Scientist: The target is a Synechococcus protein containing a filamentous hemagglutinin N-terminal domain, and this may be just one domain of it: MHAQVVGSSGARNLSTQVGGTSSDAVITGGTQRGNKLFHSFSRFDIAPGSSAVFDGSGTNGVGMIFGRIETGPSKLAGPLGGRNWGGASPALMLMNPFGF

The starting binder is a nanobody, numbered sequentially along its chain: QVQLVESGGGLVQVGGSLRLSCVVSGSIFDFYWMGWYRQAPGKRREMVADIFIFDLTIYAGSVKGRFTISRDNAKKTSYLQMNNVKPEDTGVYYCRLEQNRIYWGQGTQVTVSS

Predicted starting complex, target first:
Amino acid sequence: MHAQVVGSSGARNLSTQVGGTSSDAVITGGTQRGNKLFHSFSRFDIAPGSSAVFDGSGTNGVGMIFGRIETGPSKLAGPLGGRNWGGASPALMLMNPFGF
Amino acid sequence: QVQLVESGGGLVQVGGSLRLSCVVSGSIFDFYWMGWYRQAPGKRREMVADIFIFDLTIYAGSVKGRFTISRDNAKKTSYLQMNNVKPEDTGVYYCRLEQNRIYWGQGTQVTVSS
Repeated sequence: MHAQVVGSSGARNLSTQVGGTSSDAVITGGTQRGNKLFHSFSRFDIAPGSSAVFDGSGTNGVGMIFGRIETGPSKLAGPLGGRNWGGASPALMLMNPFGF
Repeated sequence: QVQLVESGGGLVQVGGSLRLSCVVSGSIFDFYWMGWYRQAPGKRREMVADIFIFDLTIYAGSVKGRFTISRDNAKKTSYLQMNNVKPEDTGVYYCRLEQNRIYWGQGTQVTVSS
């Protein structure tokens, strides 16, 4: 079972980078405007026993994180969190018009 | 019932300008994207521009520098300013609202004549 977290490609690419392992995705990059950080994904699924984390390395002053999910529903059956936000706790808003 | 109504389409000469508008009736959520897509005959519908409620904008490469998307929250309206139009810009332009679902307008025809 895997975390299936895939950044968008083409014109909708917001410089979202996904690394880590197949079980434990690490999300970096994105496009920052003021205190808001934007990510775009074609897929965002977390299987049981898998995880995803938004990593704040290389960012400064982020208060909100917005994630757009483009192609299908998401199942979030494992931990989703953040790390490396320098003591900040940005709010995370995932938006999926296909549902969770 | 969310409905999207496009306006402003028509005939425009190569190198000219045209402004499209899309008015949303019904409920809009706190966080959403509005966009413009287009479809030429025999081709698939393609993204032209997207805007998030905090003014993050995204453009197809073919329209960067020529088209500008904008929005007016109070009027529930999205705009597409099309400048320096080319024959390949001909097609039906659809307004798109992405929130809890994806909503489409009926489309407005843009025809670029030489």

What is the site like?

Colleague: It spans strands and loops. The target's F38, F66 and M95 offer a hydrophobic surface, with L14, M93, P97 and F98 adding to it, while R12, R33, K36 and R68 bring positive charge. All structures and outcomes here come from computation, with nothing measured by experiment.

Scientist: We compare each mutant with the template, the best design so far. Binder I58, in CDR2, rests against target R12 and L14. If I introduce I58L, what happens to binding?

Colleague: Predicted binding increases, so this becomes the template. Leucine touches the same residues, so the contacts don't explain the gain. Branching farther from the backbone may give a better fit.

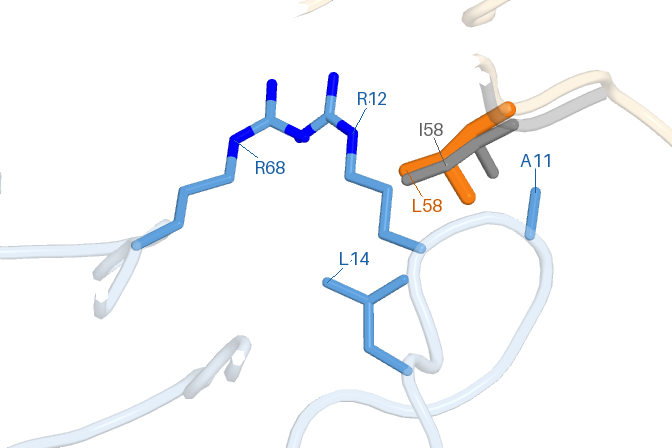
I58L near target A11, R12, L14 and R68, with the old side chain gray, the new one orange and target residues blue. Dashes in these pictures mark polar contacts in a single prediction; the text goes by what most predictions agree on, which may be fewer bonds.

Scientist: Binder D50, also in CDR2, forms salt bridges with target R12 and R68. Does D50N help or hurt?

Colleague: It hurts badly in the prediction, and no reliable binding arrangement emerges. Asparagine is nearly the same size but neutral, which suggests that the two arginines need a negative charge between them.

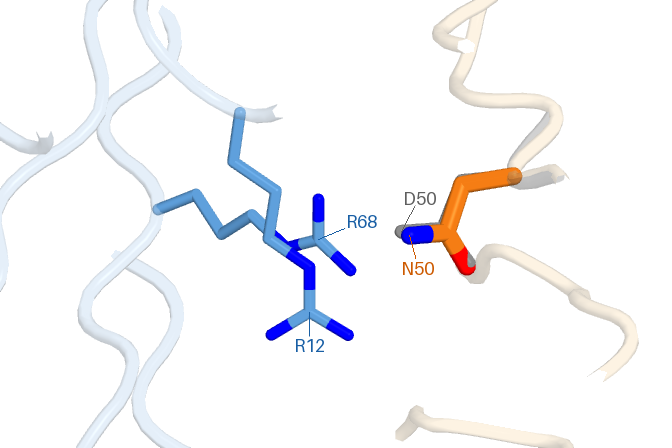
D50N overlaid on the template's pose, with target R12 and R68.

Scientist: Binder R96, in CDR3, puts a positive charge near those same arginines. Is R96S stronger or weaker?

Colleague: Neither; predicted binding is about equal, and the template stays. Serine makes no lasting contact, while binder F54 picks up target F38. Any repulsion from the arginine seems to cost little overall.

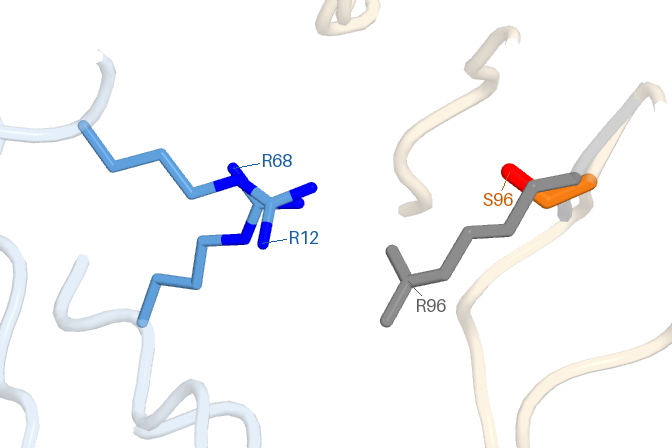
R96S with target R12 and R68.

Scientist: Binder L58 lies against target R12 and L14. Would L58F give me a better binder?

Colleague: No, a worse one is predicted. The ring keeps both partners and binder F54 gains target F38, but the binder's framework M47 loses target A11. The extra bulk probably disturbs the fit along this loop.

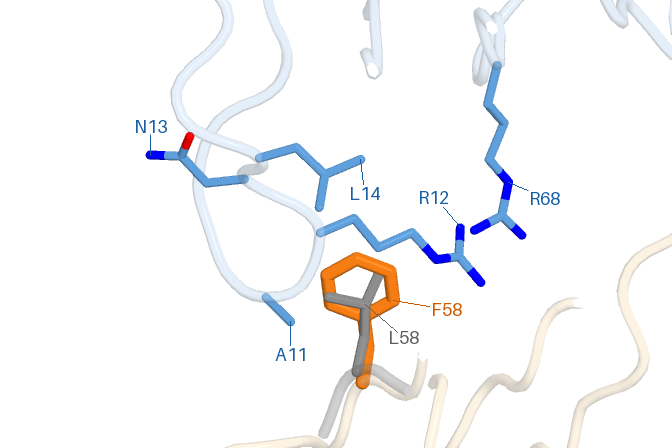
L58F among target A11, R12, N13, L14 and R68.

Scientist: Binder F31, in CDR1, sits on target F66, M93 and M95. Would you expect F31L to bind less well than the template?

Colleague: Yes, weaker binding is expected. Leucine finds no stable contact. Binder W33 gains contacts, but binder F52 loses target F66 and binder E98 loses its salt bridge to target R68. The broad ring likely anchors its neighbors as well as covering the patch.

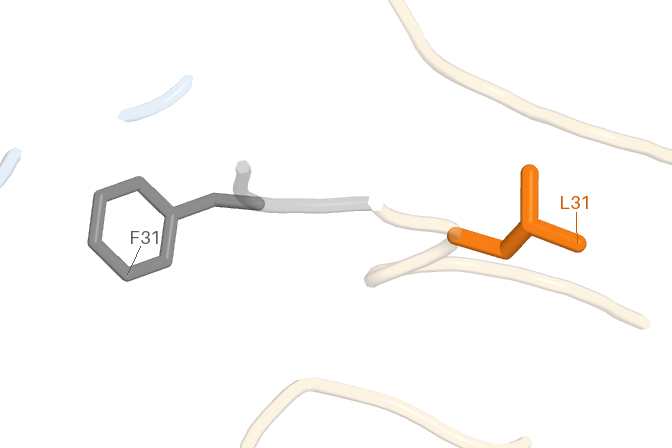
F31L, with the previous binder overlaid on the mutant's pose.

Scientist: Binder W33, in CDR1, leans on target R68, and binder L58 on target R12 and L14. How does W33F with L58D compare in affinity?

Colleague: It falls far short in the prediction, and the binder shifts. Its F33 still meets target R68, but its D58 touches target A11 instead, and the hydrogen bond from framework Y37 to target R12 disappears. A smaller ring or a charge replacing hydrophobic packing could be responsible; the pair can't separate them.

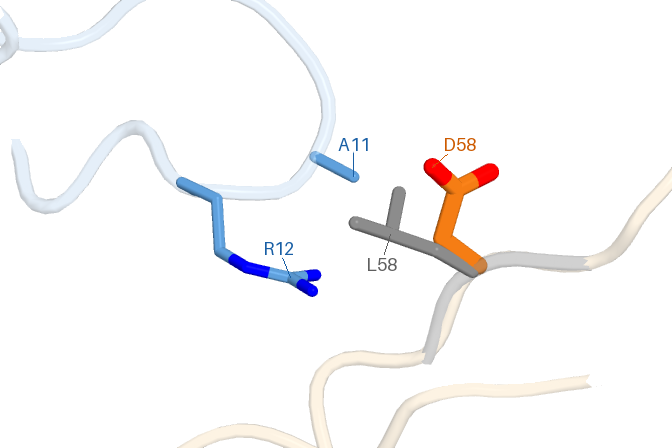
L58D near target A11 and R12, with the previous binder overlaid on the mutant's pose.

Scientist: Binder F54, in CDR2, contacts target K36 and F66, and binder W33 is still on target R68. What happens if I introduce W33Q and F54N?

Colleague: Predicted binding drops sharply, with no dependable pose. Replacing two rings with polar amides probably removes too much packing, though this mutant can't assign the loss to either.

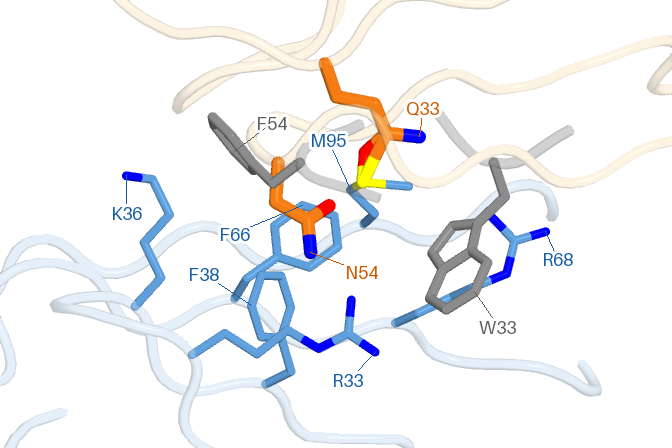
W33Q and F54N with target R33, K36, F38, F66, R68 and M95.

Scientist: Back to binder D50 and its salt bridges with target R12 and R68. Does D50E help or hurt?

Colleague: It helps in the model and joins L58 in the template. Both salt bridges remain, and binder F54 adds target F38. Glutamate keeps the charge that asparagine lacks, and its extra carbon may let it reach the arginines more comfortably.

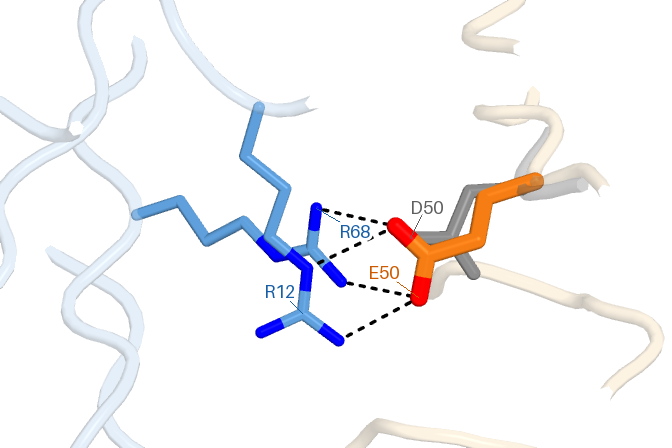
D50E with target R12 and R68.

Scientist: Now W33Q alone, replacing the binder's ring against target R68. Stronger or weaker?

Colleague: Much weaker, as predicted by the model. Glutamine only grazes target M95, and binder F31 and F52 both lose target F66, despite some new contacts nearby. Tryptophan's flat face suits an arginine and probably braces the neighboring rings. This mutation could account for the earlier loss with F54N by itself.

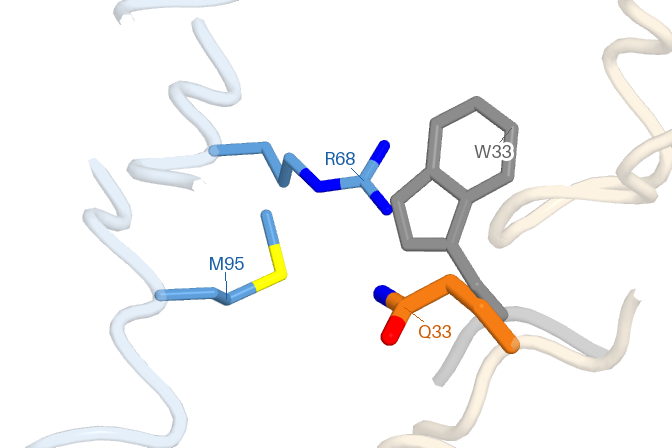
W33Q with target R68 and M95.

Scientist: Binder F52 covers target F38, F66 and M95, and binder F54 covers target K36, F38 and F66. Would F52R with F54W make a better binder?

Colleague: No, the prediction is far worse, and no convincing complex forms. Arginine brings positive charge to a hydrophobic patch flanked by basic residues, while tryptophan may crowd it. Either could contribute.

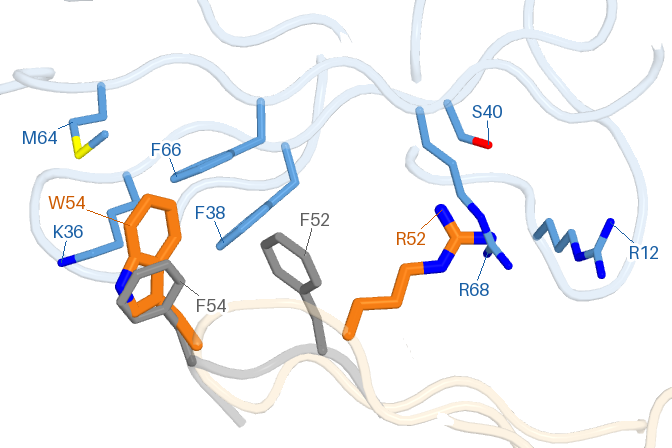
F52R and F54W overlaid on the template's pose, with target R12, K36, F38, S40, M64, F66 and R68.

Scientist: Binder E98, in CDR3, forms a salt bridge with target R68 and touches target P97. Should I expect E98D to bind less well?

Colleague: Yes, weaker binding is expected. Aspartate stays against target P97 and binder W33 gains target M95, but the salt bridge is gone. The shorter side chain apparently can't deliver its charge far enough.

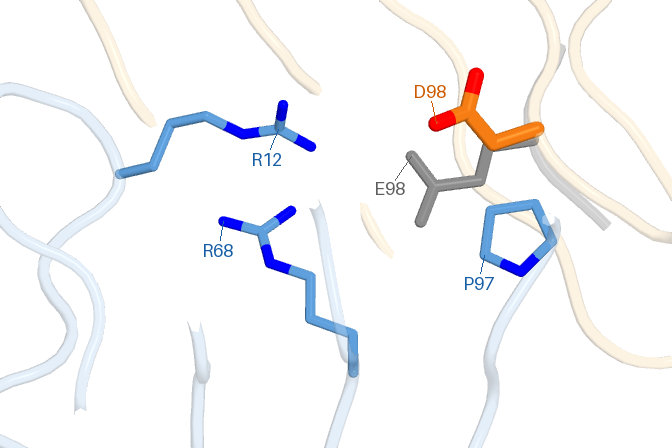
E98D with target R12, R68 and P97.

Scientist: In the current template, binder L58 rests on target R12. How does L58Q compare?

Colleague: Its predicted affinity falls short. Glutamine keeps that contact and adds hydrogen bonds to the backbone of target A11 and R12. Those bonds may not repay the cost of stripping water from a polar group, so leucine stays.

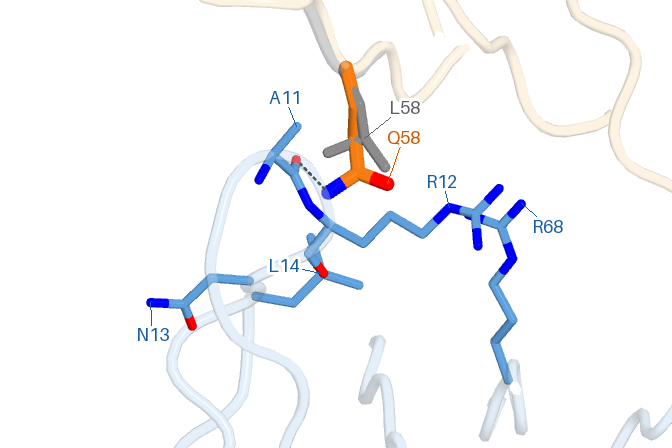
L58Q among target A11, R12, N13, L14 and R68.

Scientist: Binder E98 pairs with target R68 and contacts target P97, which binder R101 just brushes. What happens with E98M and R101I together?

Colleague: Predicted binding decreases greatly. Methionine lies against target P97 and F98 but cannot form the salt bridge, and isoleucine remains peripheral. Binder F31 and F52 also lose target F66. Losing the bridge is a plausible cause, given E98D, though R101I may contribute.

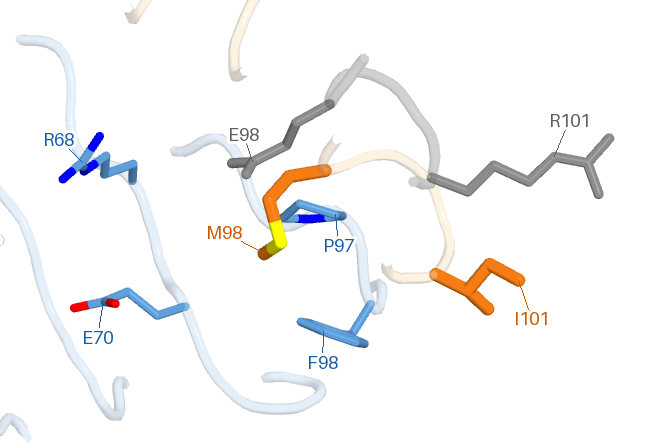
E98M and R101I with target R68, E70, P97 and F98.

Scientist: Binder Y59, in CDR2, only skims target A11. Does Y59H help or hurt?

Colleague: Neither, in the prediction, so the template is unchanged. Histidine makes the same faint contact, and the position is probably too peripheral for this swap to matter.

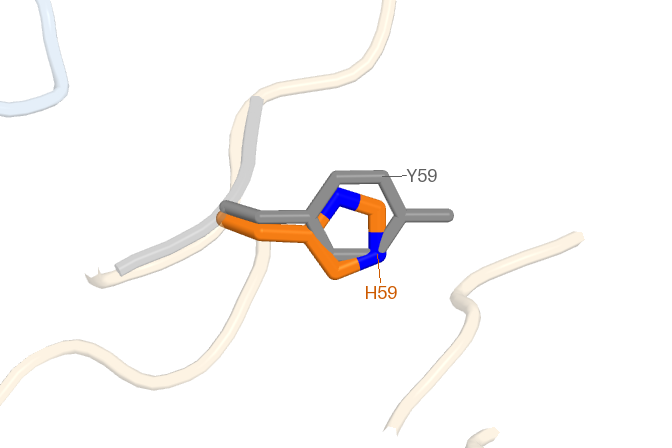
Close-up of the binder's Y59H mutation.

Scientist: Binder F54 lies on target K36, F38 and F66, and binder Y59 is still at the edge by target A11. Is F54D with Y59F stronger or weaker?

Colleague: It is predicted to be stronger, and both mutations enter the template. Binder D54 forms a salt bridge with target K36, while binder I53 now packs against target K36, F38 and F66. Binder F59 hardly touches the target. The loop seems to gain a charge pair while a neighbor takes over the hydrophobic work, although neither mutation appears alone to settle the credit.

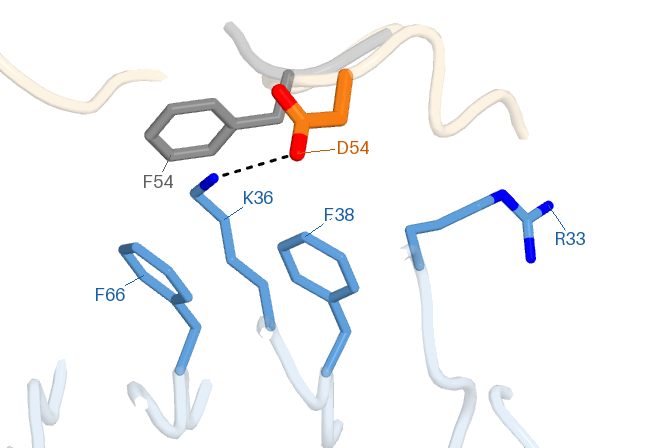
F54D with target R33, K36, F38 and F66.

Scientist: Binder R96 still sits near the like charges of target R12 and R68. Would R96Y give me a better binder?

Colleague: No, a much worse one is predicted. Tyrosine makes little contact with either arginine. Binder D54 loses target K36, which pairs with binder D55 instead, and binder I53 loses target F38. Since serine is tolerated here, the rigid ring is a likelier problem than the missing charge.

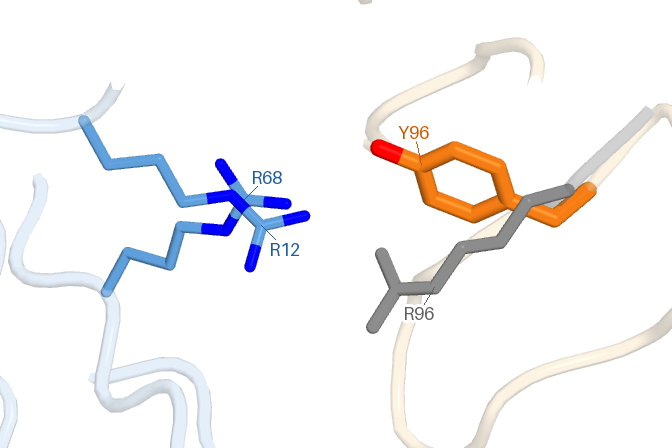
R96Y with target R12 and R68.

Scientist: Which design is best overall?

Colleague: The one carrying D50E, F54D, I58L and Y59F. It has a confidently modelled interface and is predicted to bind far better than the starting nanobody: QVQLVESGGGLVQVGGSLRLSCVVSGSIFDFYWMGWYRQAPGKRREMVAEIFIDDLTLFAGSVKGRFTISRDNAKKTSYLQMNNVKPEDTGVYYCRLEQNRIYWGQGTQVTVSS

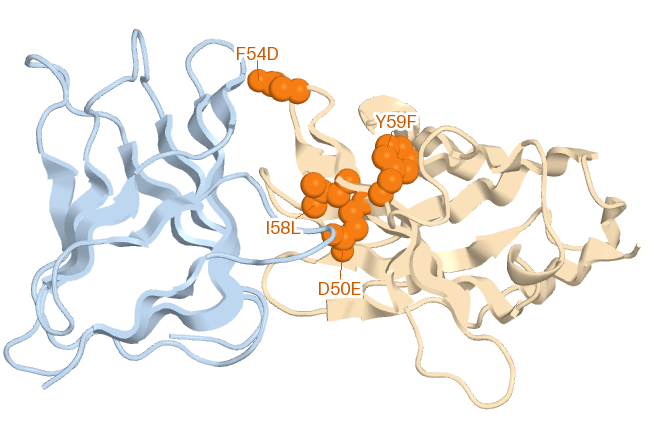
The final complex, with the target pale blue, the binder pale orange and side chains that differ from the start as orange spheres.

Scientist: So what does this target want from a binder?

Colleague: The predictions favor acids that reach its basic residues: binder E50 between target R12 and R68, binder E98 beside target R68, and probably binder D54 at target K36. Glutamate does better than aspartate at both 50 and 98.

They also favor large rings at the center, with binder F31 on target F66, M93 and M95, and binder W33 against target R68. Binder F52 and I53 cover target F38 and F66, though their individual importance isn't isolated. Leucine is the best side chain tried at binder position 58, beside target R12, while position 59 seems permissive.

The changes to avoid, on these predictions, are neutralizing binder position 50, shortening the acid at 98, giving up the rings at 31 or 33, putting an aromatic or polar residue at 58, and placing a bulky ring at 96.